# Designing a minibinder against a bacterial esterase

The binder covered an exposed β-strand on a bacterial esterase, along with neighbouring loops and part of a helix. Such a strand offers backbone hydrogen bonds to a partner strand, while the side chains around it provide surfaces to pack against.

Target sequence: MKITNHTNYIRFMEEARSDYLEQINWPYDKLEEAGVISPVVAVSCKYKKTTSYPDLIKIITSVSKVSRAKLTLSYTMTVAEELVCTAESSHCFLDDNGKIVDIKTKMPKFYQTLQQLKKEA

Starting binder, 64 residues: QELRLIRVDDDGERTYQVAPGLTLVYRERRLRGSDDYEFEIRFEFDGPPTSAQIRLAPAVMEAL

The predicted pose of the binder on its target:
Amino acid sequence: MKITNHTNYIRFMEEARSDYLEQINWPYDKLEEAGVISPVVAVSCKYKKTTSYPDLIKIITSVSKVSRAKLTLSYTMTVAEELVCTAESSHCFLDDNGKIVDIKTKMPKFYQTLQQLKKEA
Amino acid sequence: QELRLIRVDDDGERTYQVAPGLTLVYRERRLRGSDDYEFEIRFEFDGPPTSAQIRLAPAVMEAL
């Protein structure tokens, strides 16, 4: 059996984040057009051990923390309505020169969107 | 990319040297009295992170 409980949940978070950014009209391509990338710098998860890869996992993503240089997303993952993981991922922002970006200054509309989403979470 | 274990804390938290100025902290454990598990992975930087350091993160996480 391929294990990988933490590897699976990391992949699920990555896919959920990409999907979430698309849903809020700030897909990764739009960040790249502004000269910004947003790689992961931390992940954490509390999860139930599973013996198989799920056919269908439902993931609810929300904004947990927003600062000028960091975005933290939280995830609630269920399989057949049973909670299997609660998780967080934290991401920084880099410019074309590889330096940390202040997104309030560099991308103010994106920053405002994230702040509003945090309030609604 | 080479991970060198440099510290193991009392609670099972492991610290690895990933590159100059970049360490990775990893912990995975079963929660007492349950079948639930917890993991945490974070990178620690010796100054402002560089893109070269951050680009290492996906491959380093897979190496764990």

All structures and binding outcomes here were computed, and none was measured.

At the start, the binder's fourth strand paired with the target: its Tyr37, Phe39 and Phe43 made backbone hydrogen bonds to target Tyr47, Cys45 and Val41, respectively. The binder's helix lay against target residues including Pro39, Val40 and Leu94. Each variant added substitutions to the template, the best binder up to that point.

1. Glu40→Ser/Ile41→Leu/Ser51→Leu was predicted to bind better and became the template. All three positions kept their partners: Ser40 touched target Ser44, Leu41 paired with target Val43, and Leu51 in the helix met target Gly98. Binder Met61 lost contact with target Val43. These contacts did not explain the gain.

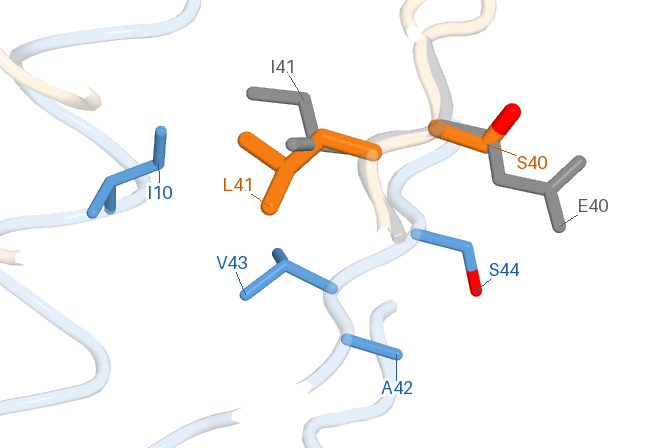
Ile41→Leu and Glu40→Ser near target Val43 and Ser44, with old side chains gray, new ones orange and target residues blue. These views use one predicted model apiece and draw its polar contacts as dashes; the discussion ignores those that don't recur across predictions.

2. Tyr37→Leu/Leu41→Arg was predicted to weaken binding. Leu37 kept its hold on target Tyr47 but lost target Lys49. Arg41 added a hydrogen bond to target His6, yet brought a charged side chain against the target's hydrophobic Ile10 and Val43. Either change could have been the costly one.

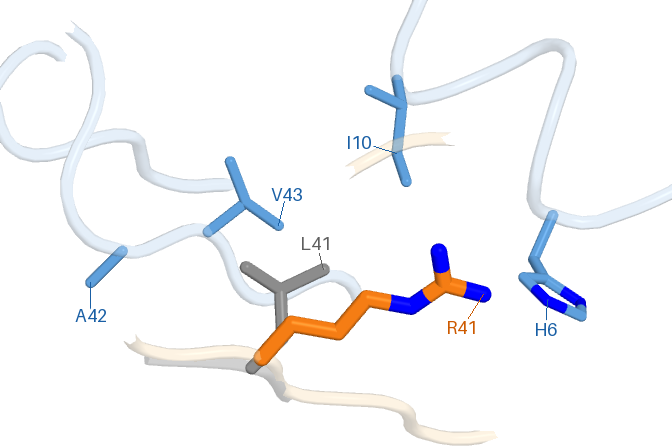
Leu41→Arg beside target His6, Ile10 and Val43.

3. Glu38→Tyr/Leu41→Met/Glu62→Gly left predicted binding about the same, so the template stayed. On the pairing strand, Tyr38 settled against target Ser44, and the longer Met41 reached target Ile10 as well as Val43. Helix position 62 only grazed the target before and after. The extra packing brought no net benefit.

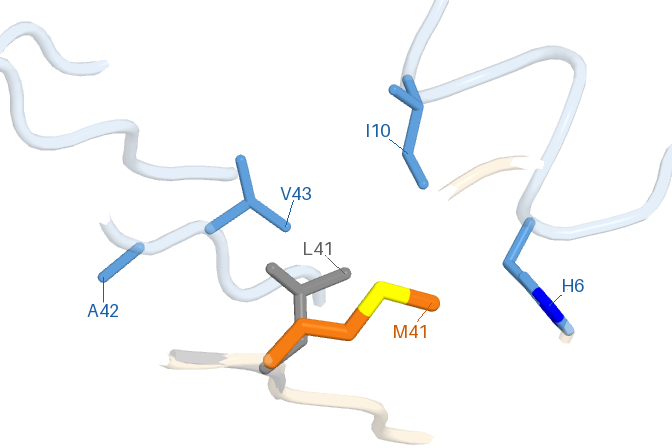
Leu41→Met with target Ile10 and Val43.

4. Leu31→Phe/Glu38→His was also predicted to bind about as well as the template and was not kept. In its loop, Phe31 rested on target Lys46 as leucine had, while His38, like the glutamate before it, merely brushed the target strand.

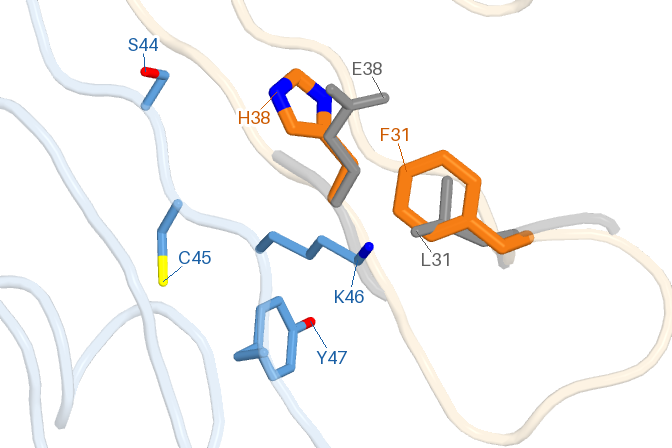
Glu38→His and Leu31→Phe along target Ser44 to Tyr47.

5. With Leu31→Tyr/Ser40→Leu/Arg42→Ile, the design was predicted to bind more weakly. Tyr31 lost target Lys46, Leu40 and Ile42 scarcely reached the opposite strand, and binder Leu41 stopped packing against target Val43. A new salt bridge from binder Asp36 to target Lys46 apparently could not offset the looser fit.

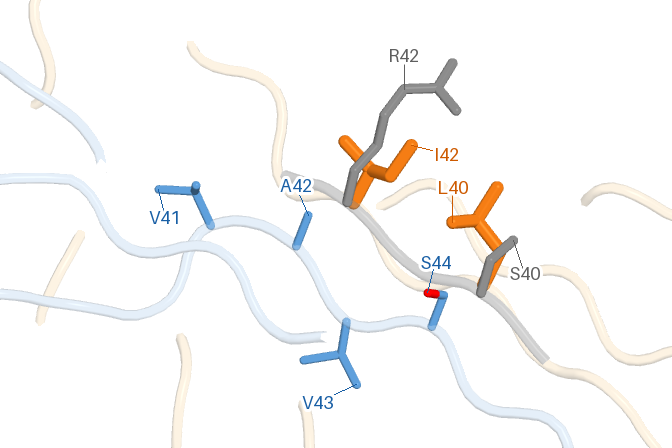
Ser40→Leu and Arg42→Ile opposite target Val41 to Ser44.

6. Asp36→Glu/Tyr37→Gly was predicted to strengthen binding, and both substitutions were carried forward. Gly37 kept the backbone bond to target Tyr47 but gave up the ring's packing against target Tyr47 and Lys49. Glu36 touched target Lys48 without the earlier salt bridge. Meanwhile, binder Asp35 reached target Lys49 and binder Glu38 met target Lys46. The loop and strand entrance may have settled more comfortably, though neither substitution was tested alone.

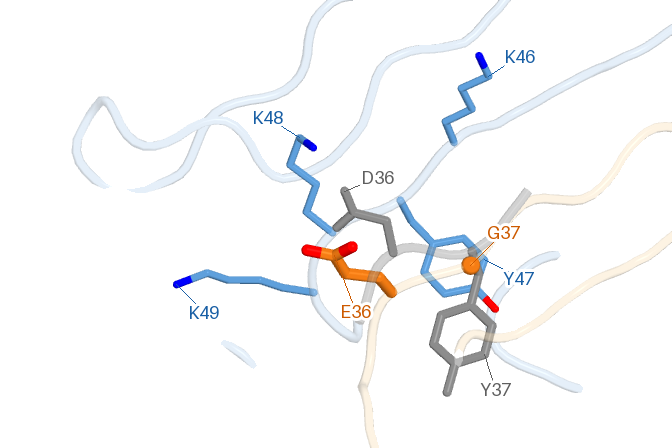
Tyr37→Gly and Asp36→Glu beside target Lys46 to Lys49.

7. The Phe39→Ile/Ile54→Thr variant was predicted to bind worse. The phenylalanine ring had nestled among target His6, Ile10, Cys45 and Tyr47, whereas isoleucine packed against only His6 and Tyr47. In the helix, Thr54 still met target Pro39 and Leu94, but with a smaller, more polar side chain. Hydrophobic packing plausibly suffered at both sites.

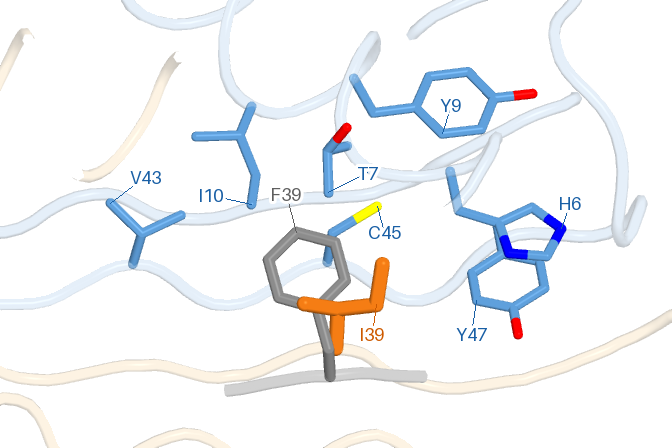
Phe39→Ile among target His6, Ile10, Cys45 and Tyr47.

8. Arg14→Gln/Gly37→Ser/Ser40→Glu was predicted to bind far more weakly. Gln14 grazed target Met1, Ser37 added packing against target Tyr47, and Glu40 still touched target Ser44. Binder Asp35 and Glu38 lost their contacts with target Lys49 and Lys46. This suggested a shift near the strand entrance, but hardly explained so large a drop.

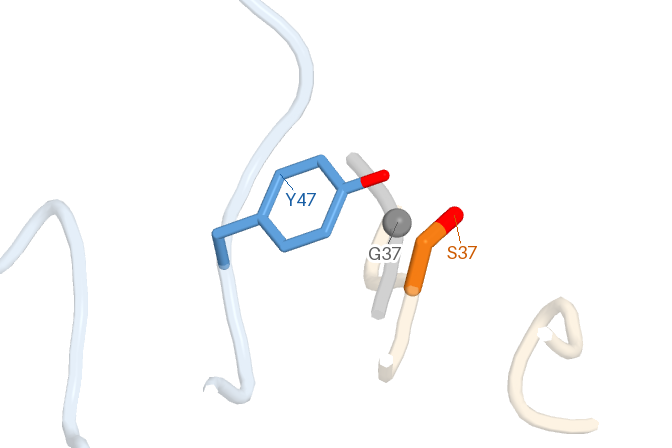
Gly37→Ser next to target Tyr47.

9. Gly37→Leu/Ser40→Gln/Leu64→Arg was predicted to bind far worse. The binder could not be placed reliably on the target, so there were no new contacts to interpret. Positions 37 and 40 had faced target Tyr47 and Ser44, making disrupted strand pairing one possible cause.

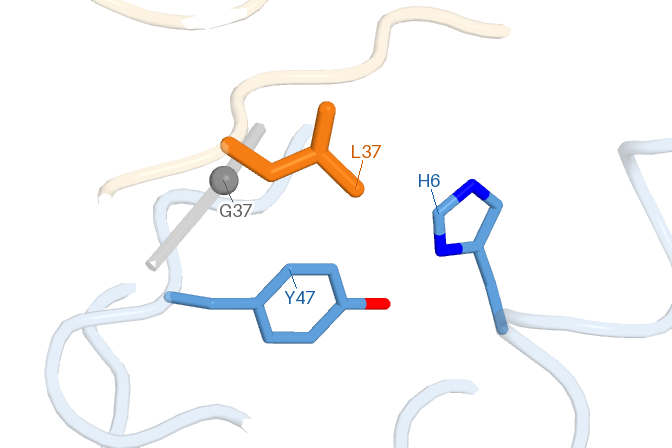
Gly37→Leu with target His6 and Tyr47.

10. Arg30→Tyr/Gly37→Val/Phe39→Thr was predicted to weaken binding sharply. Tyr30 made only glancing contact, and Val37 packed against target Tyr47 and Lys49. Thr39 kept its backbone bond but lost the ring's packing against target Ile10 and Cys45, as isoleucine had. Preserving the backbone pairing was apparently not enough.

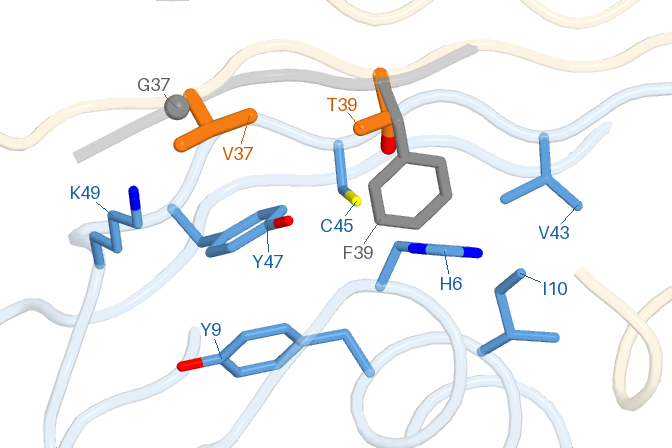
Phe39→Thr and Gly37→Val near target Ile10, Cys45, Tyr47 and Lys49.

11. A variant carrying Tyr16→Lys/Arg30→Glu/Ile54→Gly was predicted to bind much more weakly. No trustworthy bound structure emerged. Of the replaced residues, only Ile54 had packed against the target, at Pro39 and Leu94. Glycine removed that side chain and may have destabilized the helix, although the two changes in charge could also have mattered.

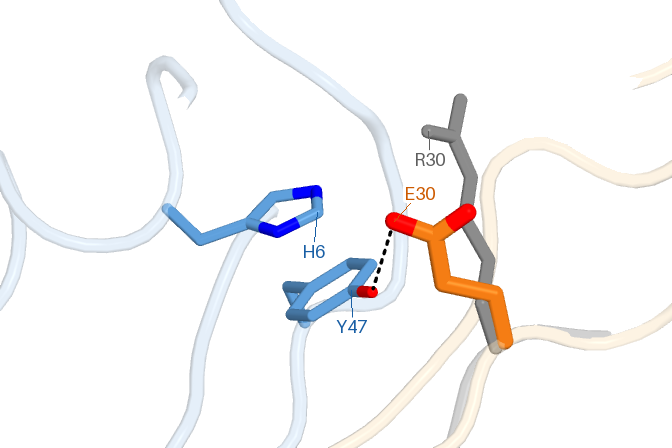
Arg30→Glu with target His6 and Tyr47.

12. Tyr16→Trp/Pro58→Thr was predicted to bind more tightly and became the template. Neither original residue had made lasting contact. From the second strand, the larger Trp16 ring reached target Met1 and Ile3, while Thr58 skimmed target Pro39. Binder Leu24 and Tyr26 also gathered around target Ile3, and Tyr26 moved its hydrogen bond from target His6 to Thr4. Covering the target's N-terminus probably helped, but so might removing a proline from the helix.

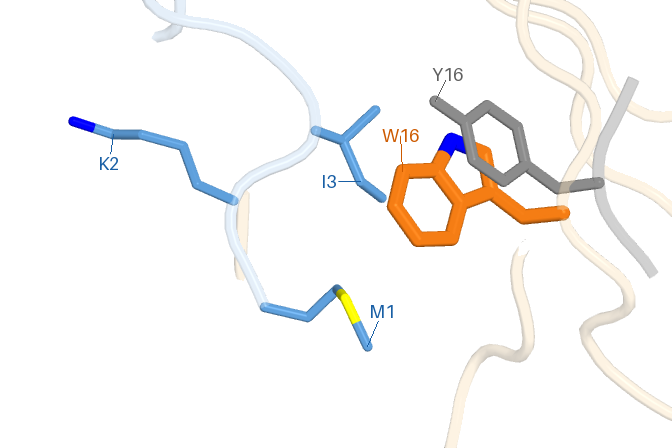
Tyr16→Trp beside target Met1, Lys2 and Ile3.

13. Predicted binding was essentially unchanged by Arg42→Ala/Pro48→Glu, which was not kept. Alanine touched target Ala42 just as arginine had, suggesting that the long, charged side chain was dispensable. Glu48, in a loop, only brushed target Lys99 and Ile100.

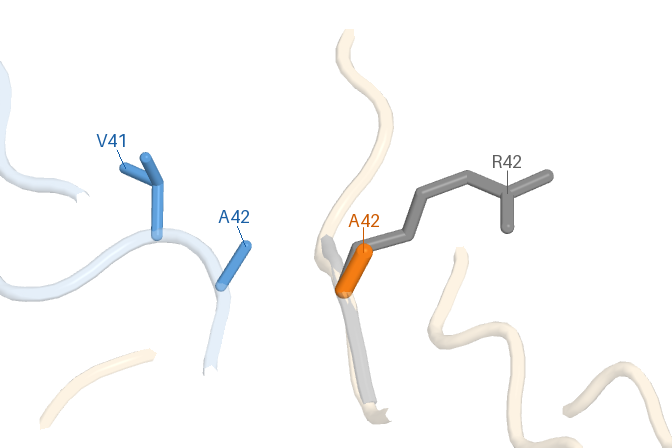
Arg42→Ala opposite target Val41 and Ala42.

14. Arg42→Ala/Glu62→Asn likewise made little difference to predicted binding, and the template stood. Ala42 again preserved the contact across the strands, and Asn62 in the helix scarcely reached target Glu14.

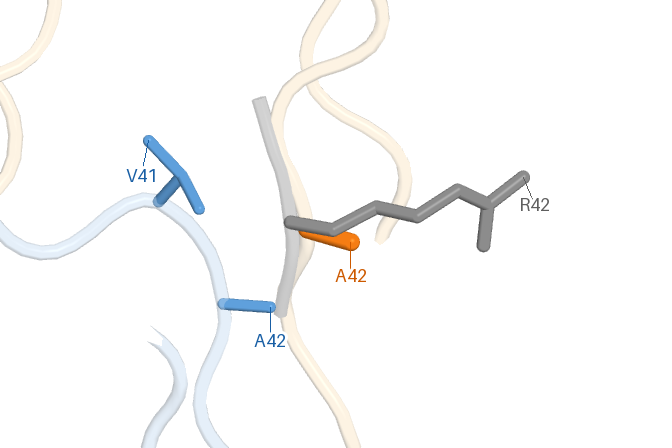
Target Val41 and Ala42 beside the binder's Arg42→Ala.

15. Tyr26→Phe/Arg32→Pro was predicted to bind worse. Phe26, on the third strand, lay against target Lys2, Ile3 and His6 but had no hydroxyl to bond with target Thr4. Binder Trp16 lost target Met1, and binder Leu24 lost target Ile3. Position 32 made no lasting contact either way, though proline could have altered its loop.

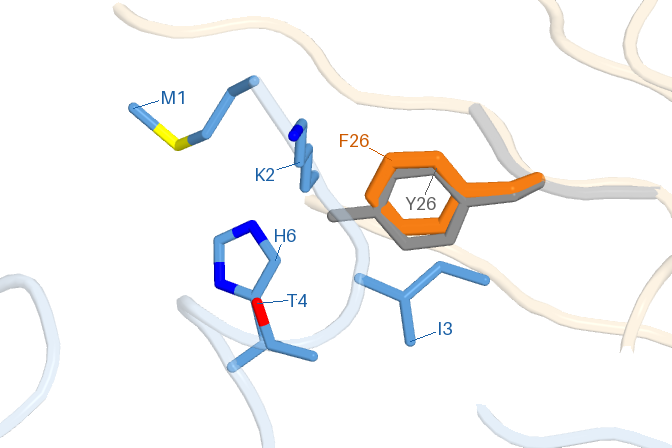
Tyr26→Phe near target Lys2, Ile3, Thr4 and His6.

16. Ile6→Leu/Tyr26→Phe/Pro48→Glu was predicted to weaken binding greatly. The bond to target Thr4 vanished again, as did binder Leu24's contact with target Ile3. Leu6 and Glu48 had little or no contact with the target, leaving the extra severity unexplained.

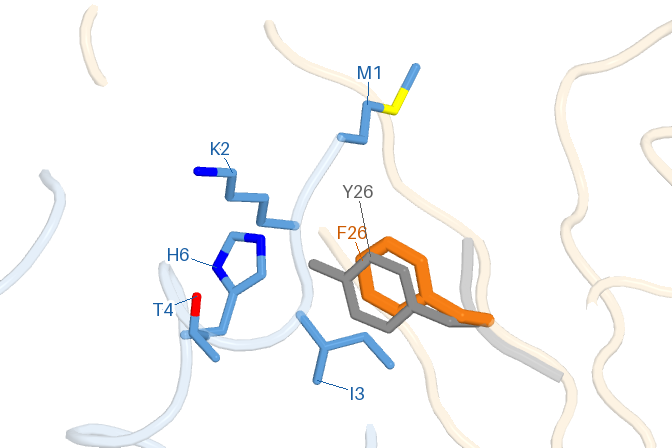
Tyr26→Phe alongside target Met1 to Thr4 and His6.

17. Tyr26→Phe/Glu62→Asn was predicted to bind more weakly. The same hydrogen bond and Leu24 contact were lost, and binder Arg14 came close to the similarly charged target Lys2. Because Glu62→Asn had been tolerated in variant 14, the missing tyrosine hydroxyl was the likeliest cause.

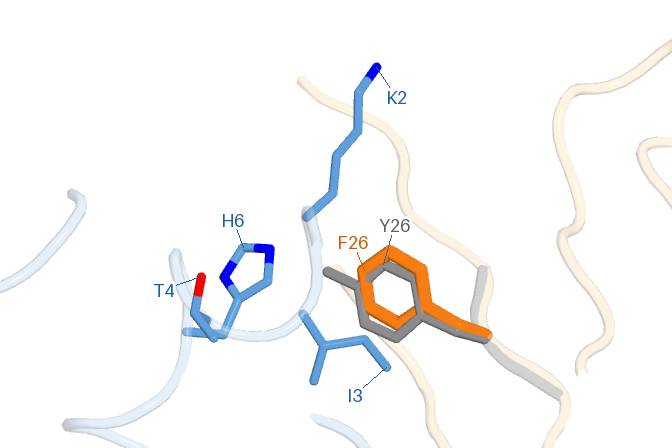
Tyr26→Phe with target Lys2, Ile3, Thr4 and His6.

Variant 12 was the best design overall and was predicted to bind far better than the starting binder. It carried Tyr16→Trp/Asp36→Glu/Tyr37→Gly/Glu40→Ser/Ile41→Leu/Ser51→Leu/Pro58→Thr, and its interface was modelled with confidence.

Final binder: QELRLIRVDDDGERTWQVAPGLTLVYRERRLRGSDEGEFSLRFEFDGPPTLAQIRLATAVMEAL

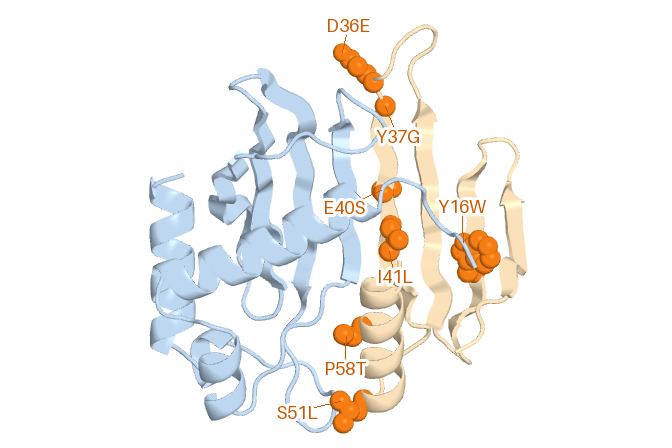
The final complex, with the target pale blue, the binder pale orange and side chains that differ from the start as orange spheres.

Against this target, the predictions favored a paired strand supported by hydrophobic packing. Binder positions 37, 39 and 43 supplied backbone bonds to target Tyr47, Cys45 and Val41, and position 41 to target Val43. The best design had an aromatic Phe39 reaching between the target's strand and helix, a nonpolar Leu41, and a hydrophobic Ile54 against target Pro39 and Leu94. It combined these with small residues at 37 and 40, glycine and serine, and an acidic Glu36 that formed a salt bridge with target Lys48 in the final model.

At the target's N-terminus, the predictions favored a large ring at binder position 16 to cover target Met1 and Ile3, and a tyrosine at 26 to bond with target Thr4. Binder positions 38, 42 and 62 tolerated some change. The choices to avoid appeared to be removing the Tyr26 hydroxyl, shrinking Phe39 or Ile54, putting arginine at 41, and replacing Gly37 once it was in place. Every substitution came with at least one other, so each of these preferences remained an inference.